The target is a DUF3887 domain-containing protein from Capnocytophaga, and the sequence used here may represent a single domain of it. The binding site combines a helical face with a neighboring stretch of strands and loops.

Target sequence: MVANMKQLLYLILILPLLAMTPPNKEAKQRKVVEEYVHTLLNTDEEILNIYENEDIQQIFPSFKLTRTYTKKEIDEIKESLLYIKQILQGHRYKILNFKEADKKLKTEGGAVASDRGDVYYIYDKDLKGVFFQAAVVVDDDNKIISIAIGMCFNPKRLCFLYL

Starting sequence of the 82-residue minibinder: SEEKRVIFLDITHNTRMLLRQADSPEDLQKAKAKVSELIDKYGLDELAKEVEKVFDEVIENGQDAEVAFERLLPVFARFENQ

Co-folded model of the target and the binder:
């Protein structure tokens, strides 16, 4: 009984503090994803001129770049950006969290999961009969750690390509 | 058409990504299977035949993934323009 009263009192004291906590993690992550997509669709020539590590971070400050990339790795990031931009440009899209995307893509085998962060799909509303998938992964620091889904050799059909 | 353009962007992108991961003839066989599966999902039977032929020739000749991709690019471009 005494232990139960202490637990109850602790909850009563904590619950008001939790209610005063700023709005949730997902709202912040969605803003990060929305800003990324907006930048991508409005940076035609800047993406073409990516040559060095600092060019990427200057254009996309929300990207989590934890190391210096080789020329080949920079080219791969640039190709992914151009690929996604070339498909989405001029299209209507909607940003879906993993749960929403998994339901939407049920006939395509569901959404691609990540064990490294929260998944957000950039769902193209204008494409019909095409199996394109665009998604990002956002970590707990509100940084983007992946911008692309691609085919990979493991038994999964699709994998995230991490930055 | 817009749909056709997107299809060939998707095929080219995923083929490049698989071939950048391919370091052996076994990897090239895996890449062949996955690219063929993608092309089949789009219903491009004639492209699938030509792509499989390129992979088979590269593998038979002991050539690497870079050669495979260099040969596949003009094939993708040709079928996109049909």
């Amino acid at each position: 009984m005494v232990a139960n009263m202490k637990q109850l009192l602790y909850l009563i004291l904590i619950l008001p503090l939790l209610a005063m906590t700023p709005p949730n993690k997902e709202a912040k992550q969605r803003k990060v994803v929305e800003e990324y997509v907006h930048t991508l669709l409005n940076t035609d020539e800047e993406i073409l001129n990516i040559y060095e590590n600092e060019d990427i971070q200057q254009i996309f400050p929300s990207f989590k770049l934890t190391r210096t990339y080789t020329k080949k790795e920079i080219d791969e990031i640039k190709e992914s950006l151009l690929y996604i931009k070339q498909i989405l440009q001029g299209h209507r899209y909607k940003i879906l969290n993993f749960k929403e995307a998994d339901k939407k893509l049920k006939t395509e085998g569901g959404a691609v999961a990540s064990d490294r962060g929260d998944v957000y799909y950039i769902y193209d509303k204008d494409l019909k009969g095409v199996f394109f998938q665009a998604a990002v992964v956002v970590d707990d620091d509100n940084k983007i750690i992946s911008i692309a889904i691609g085919m990979c050799f493991n038994p999964k059909r699709l994998c995230f390509l991490y930055l | 058409s817009e749909e056709k353009r997107v299809i060939f962007l998707d095929i080219t992108h995923n083929t490049r990504m698989l071939l950048r991961q391919a370091d052996s003839p076994e990897d090239l066989q895996k890449a062949k299977a996955k690219v063929s599966e993608l092309i089949d999902k789009y219903g491009l039977d004639e492209l699938a035949k030509e792509v499989e032929k390129v992979f088979d020739e590269v593998i038979e000749n002991g050539q690497d993934a870079e050669v495979a991709f260099e040969r596949l690019l003009p094939v993708f471009a040709r079928f996109e323009n049909q």

The helical side of the site carries the target's acidic E76 and E79, followed by Y83, Q86 and I87. The other side is largely hydrophobic and includes A148 to F153 and C159 to L161. The binder lays its first helix across both sides, while its second helix approaches the target's M151 and F153. All structures and binding outcomes described here come from calculation, not from experiment. Each variant is built on, and compared with, the current lead, which is initially the starting design.

The first variant, L38H, is computed to be favorable and becomes the current lead. On the binder's second helix, leucine only grazes the target's M151, whereas histidine rests against it. The binder's M17 also gains contact with the target's G150. A flat imidazole ring may suit this position because it offers a surface to the methionine while remaining polar enough to tolerate solvent.

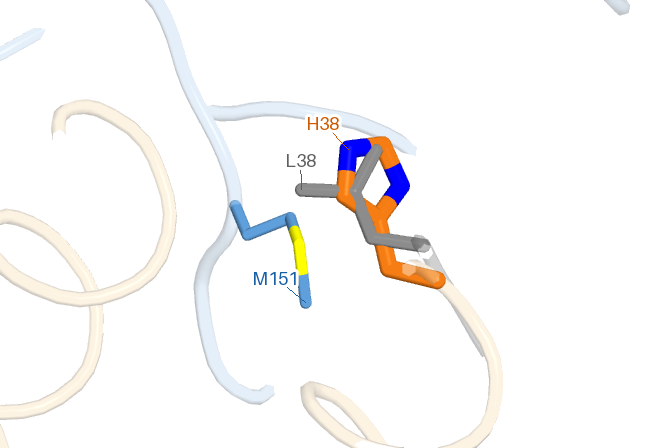
L38H beside the target's M151, with the old side chain in gray, the new one in orange and target residues in blue. Here and below, any dashes link polar atoms that lie close in one sampled model; the text goes by what most predictions agree on, which may be fewer bonds.

K34F/Y42L, which alters two more positions on the second helix, is disfavored by the calculation and is set aside. The binder's K34 lies against both M151 and F153 of the target, but phenylalanine retains only M151. Leucine at position 42 gives up the tyrosine's marginal contact with the target's F131, and the binder's M17 loses the target's I149. The interface appears to thin in several places, although the cost cannot be assigned to either mutation alone.

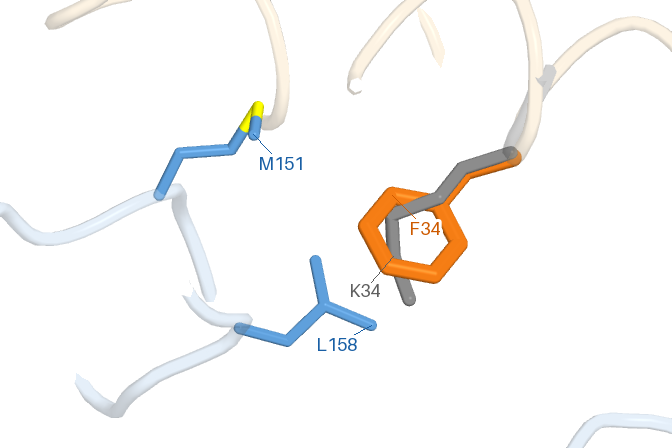
K34F near the target's M151 and L158, with the old binder superposed on the new pose.

The calculation strongly disfavors M17F/R20S, and the lead is unchanged. In the lead, these first-helix residues sit about a turn apart: M17 touches the target's I149, G150 and L161, while R20 leans on L161 and forms a salt bridge with E76. The variant cannot be placed reliably on the target, so its contacts are unknown. Serine is too short and lacks the charge to replace the arginine, which is a plausible cause, but this variant does not separate the two mutations.

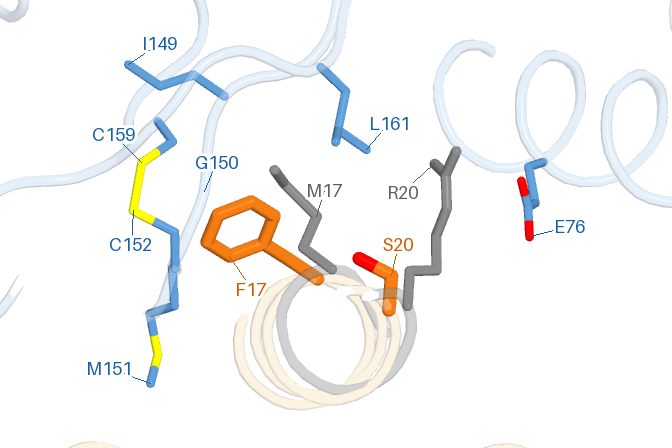
M17F/R20S superposed on the earlier design's pose, with target residues including E76, I149, G150 and L161.

K34Q is computed to be about neutral and is not adopted. Glutamine keeps the lysine's contact with the target's F153, loses M151, and forms a hydrogen bond to the backbone of C152. The polar gain may roughly offset the lost packing, and a positive charge seems dispensable here.

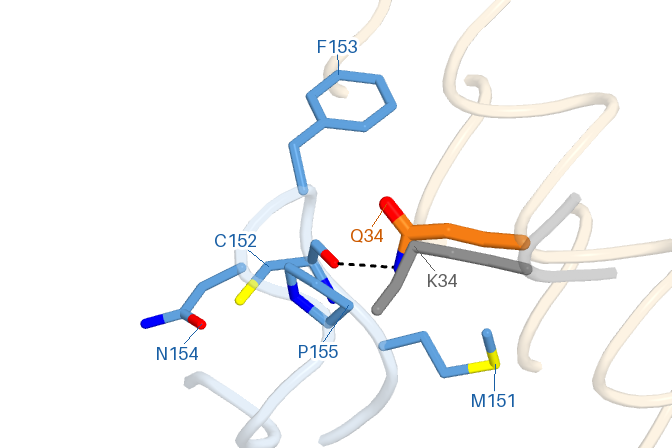
K34Q alongside the target's M151, C152 and F153.

D10F, on the first helix, is computed to be unfavorable and is discarded. The aspartate only brushes the target's Y83 and F131, whereas phenylalanine lies against both and against I87. Elsewhere, however, the binder's N14 exchanges its hydrogen bond to the target's M151 backbone for one to Q133, and the binder's M17 loses I149. The ring may win its local contacts at the expense of how the rest of the helix is seated.

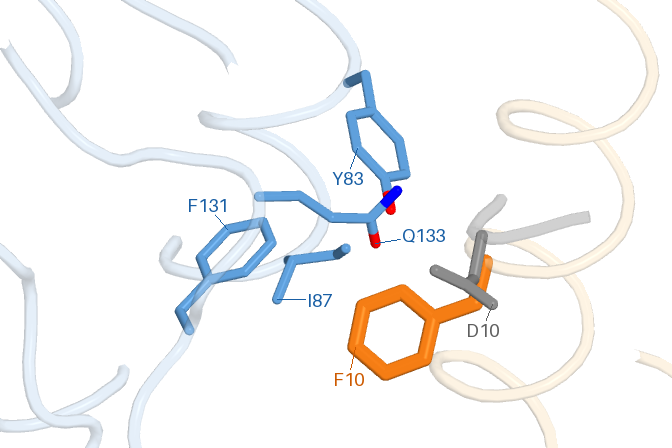
D10F among the target's Y83, I87, F131 and Q133.

R16V proves strongly unfavorable in the calculation and is also dropped. The binder's R16 extends from the first helix to lie along the target's E79 and form a salt bridge with it. With valine, no dependable model of the complex emerges. A short, branched, nonpolar side chain cannot pair with a carboxylate and is less suited to a helix, and either shortcoming could contribute.

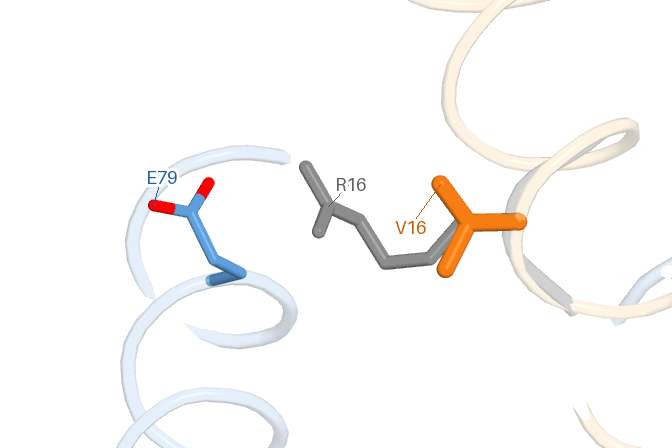
R16V superposed on the earlier design's pose, next to the target's E79.

For D10T the calculation shows essentially no change, so the lead stands. Threonine turns the aspartate's glancing contact with the target's Y83 into packing and a hydrogen bond, while the binder's H13 and K34 pick up the target's S80 and C152, respectively. Against this, the binder's N14 loses its backbone hydrogen bond and M17 loses the target's I149 and G150. Since similar losses accompany D10F, they cannot by themselves explain that variant's penalty; the smaller, polar threonine may simply be easier to accommodate.

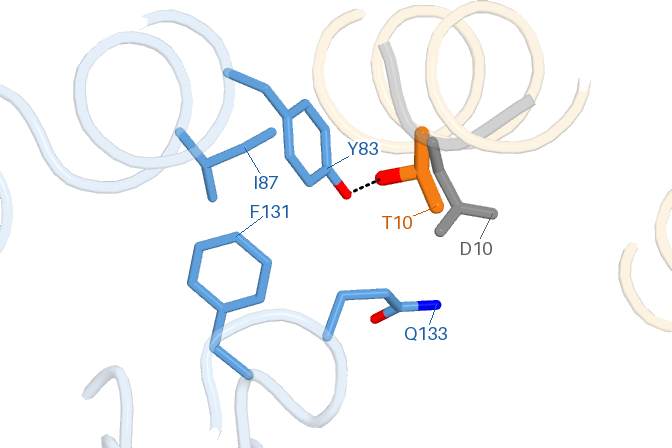
D10T with the target's Y83, I87, F131 and Q133.

M17H/R20S is computed to be highly unfavorable and is not retained. It replaces the methionine facing the target's I149, G150 and L161 with a polar ring and again removes the arginine paired with E76. Once more the complex cannot be modelled with confidence. The shared R20S is the natural suspect in both double mutants, though histidine may itself be a poor match for this hydrophobic patch.

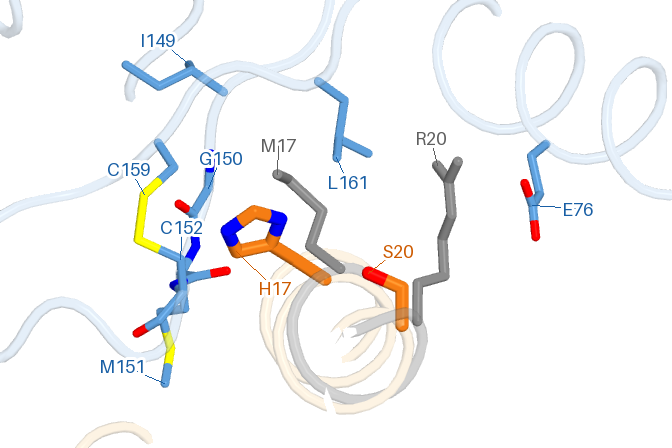
M17H/R20S superposed on the earlier design's pose, with target residues including E76, I149, G150 and L161.

K34M is favored by the calculation and joins L38H in the current lead. Methionine touches the same target residues as lysine, M151 and F153, so the contacts alone do not explain the gain. A reasonable inference is that it preserves the slender, flexible shape of lysine without holding a charge against a nonpolar surface. Glutamine also removes the charge, but its polar tip does not keep both contacts.

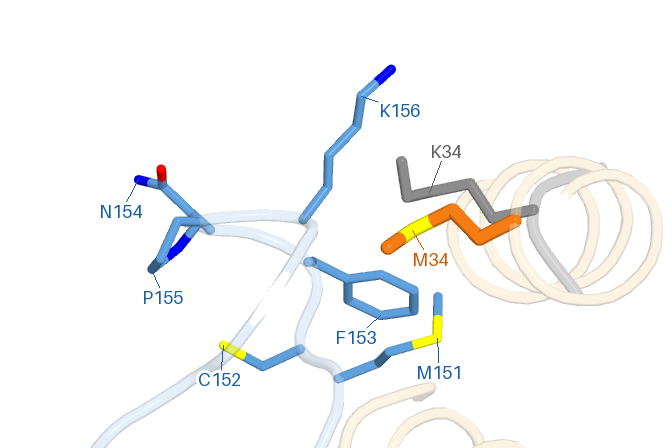
K34M beside the target segment from M151 to K156.

V6W is strongly disfavored by the calculation, leaving the lead as it is. Near the start of the first helix, valine nestles against the target's I87, L127 and V130. Tryptophan keeps I87 and L127 and trades V130 for F131, while the binder's D10 and H13 gain contacts with the target's Q133. These changes do not account for so large a penalty, although the indole may be too bulky for a space that fits valine.

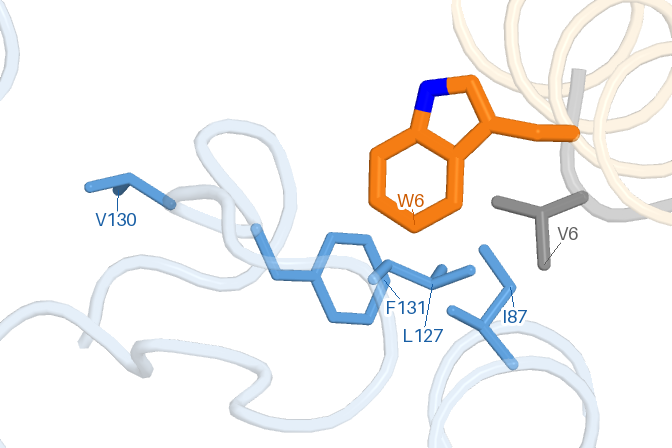
V6W against the target's I87, L127, V130 and F131.

N14F is computed to be very unfavorable and is not carried forward. From the middle of the first helix, the binder's N14 lies against the target's M151 and hydrogen-bonds to its backbone. Phenylalanine cannot form that bond and instead meets the target's L158 as the binder moves into a different position. The binder's H13 loses a hydrogen bond to the target's I149 backbone, and L18 loses C152 and F153. New contacts, such as the binder's Q21 with the target's L161, apparently do not compensate. The small amide probably helps hold the helix in register.

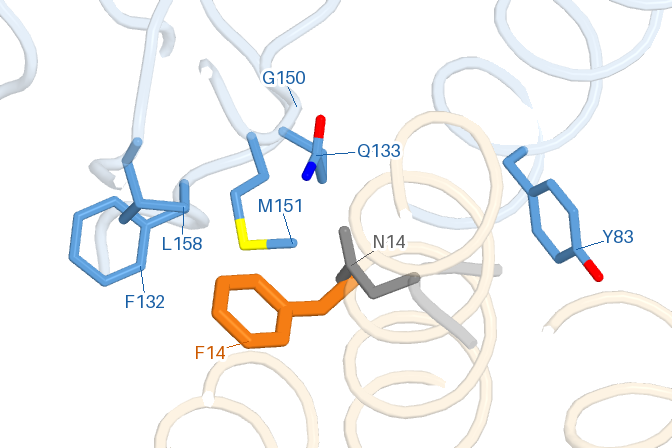
N14F with surrounding target residues, including G150, M151 and L158.

The calculation finds M34W strongly unfavorable, and methionine is kept. Tryptophan still touches the target's M151 but exchanges F153 for K156. Polar contacts appear, including a salt bridge between the binder's E37 and that lysine, yet the binder's H13 and N14 both lose their hydrogen bonds to the target backbone, and L18 loses C152. As with phenylalanine at this position, a rigid ring seems unable to follow the surface across both M151 and F153.

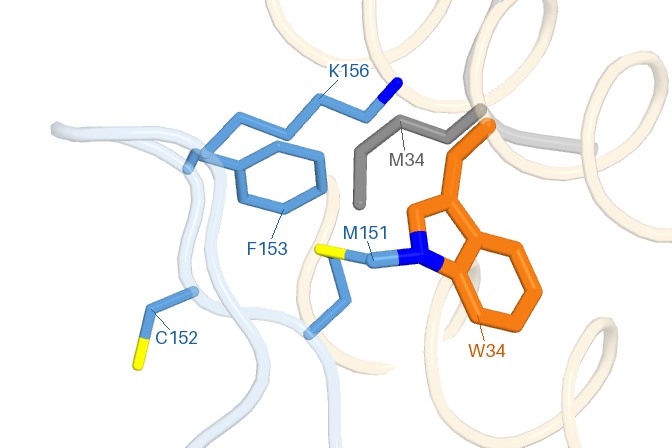
M34W near the target's M151, C152, F153 and K156.

I7D/L18T is computed to be unfavorable and is left behind. On the first helix, aspartate gives up the isoleucine's faint contact with the target's V130, and threonine reaches only M151 where leucine spans M151, C152 and F153. The binder settles differently, with its K30 gaining contacts to the target's F153 backbone and K156, while H13 and N14 lose their backbone hydrogen bonds. Reduced hydrophobic coverage at position 18 is a plausible cause, but an effect of I7D cannot be excluded.

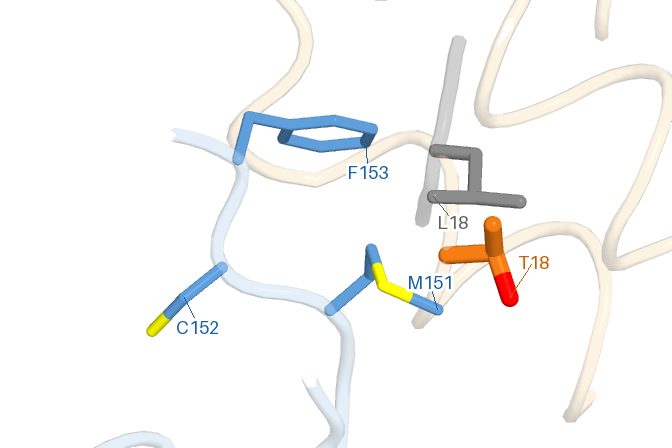
L18T facing the target's M151, C152 and F153.

E3R/M17F is favored by the calculation, and both mutations enter the current lead. Neither glutamate nor arginine at position 3 makes a lasting contact with the target. At position 17, methionine touches the target's I149 and G150, whereas phenylalanine also reaches A148, M151, C159 and L161. The ring plausibly fills the space left open over the glycine, although the charge reversal at position 3 may contribute indirectly. That phenylalanine is accommodated here, with R20 present, strengthens the suspicion of R20S in the earlier pairs, though the backgrounds differ.

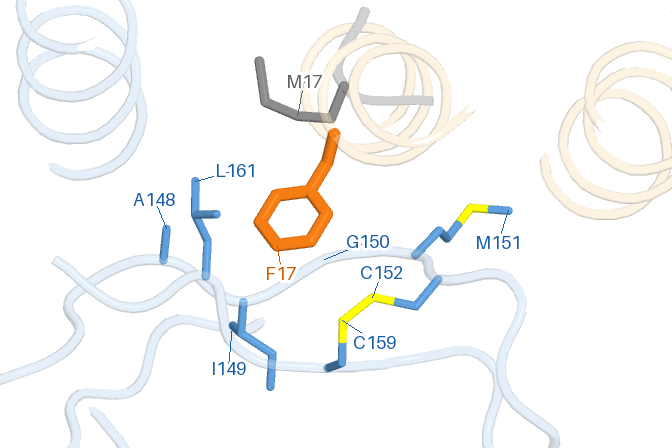
M17F among the target's A148 to C152, C159 and L161.

R16H leaves the computed outcome about level and is not taken up. Histidine still lies against the target's E79, with a hydrogen bond replacing the salt bridge, and the binder's D10 gains a hydrogen bond to the target's Y83. Read together with R16V, this suggests that E79 needs a polar partner able to reach it, but not necessarily a charged one.

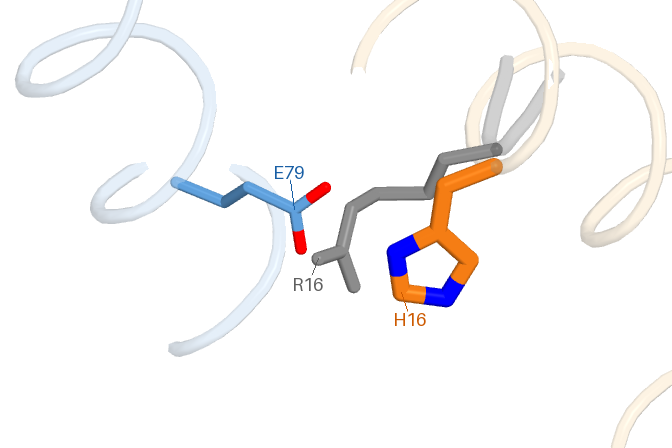
R16H next to the target's E79.

F17Y/M34R is computed to be strongly unfavorable and is rejected. Tyrosine hydrogen-bonds to the backbone of the target's L161 but loses A148, I149 and C159. Arginine keeps M151 and bonds to the backbone of C152 and R157, but loses F153. The binder's H13 also loses its bond to the target's I149 backbone. Both mutations bring polar groups into hydrophobic contacts, and the new hydrogen bonds seem not to repay the lost packing; their separate costs are unresolved.

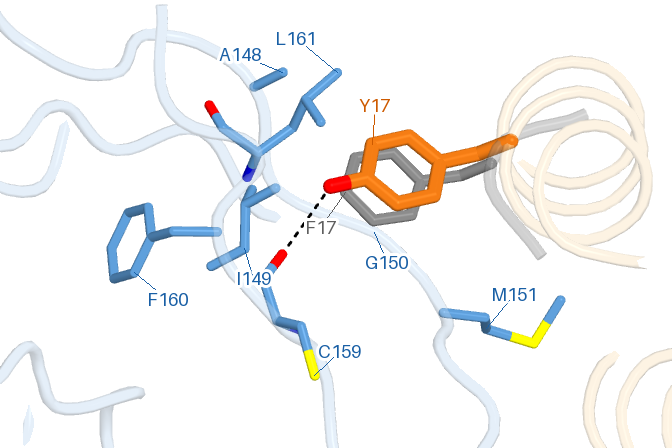
F17Y among target residues including A148, I149, G150, C159 and L161.

The best design overall is E3R/M17F/K34M/L38H, which the calculation favors over the starting design by a large margin and for which the interface is confidently predicted.

Final sequence: SERKRVIFLDITHNTRFLLRQADSPEDLQKAKAMVSEHIDKYGLDELAKEVEKVFDEVIENGQDAEVAFERLLPVFARFENQ

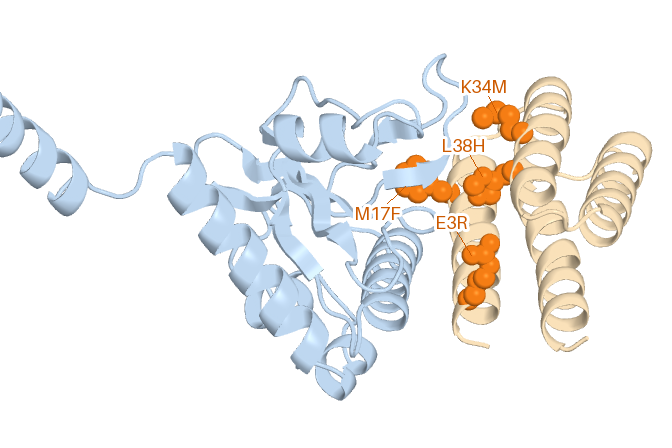
The whole final complex, with the target in pale blue, the binder in pale orange and side chains that differ from the start as orange spheres.

Against this target, the predictions favor close hydrophobic coverage of the stretch from A148 to F153. On the binder, that means phenylalanine at position 17 (introduced together with E3R), leucine at 18, flexible methionine at 34 and histidine beside the target's M151 at 38. The binder's H13 and N14 supply hydrogen bonds to the target backbone within that stretch, and a compact valine at 6 suits the target's I87 and L127. The acidic side of the site appears to need arginine or histidine at 16 for E79, and probably arginine at 20 for E76, while position 10 accepts aspartate or threonine. The predictions argue against bulky aromatics at 6, 10, 14 and 34, against shortening the side chains that face the target's glutamates and, less certainly, against trading hydrophobic packing at 17 and 18 for polar groups.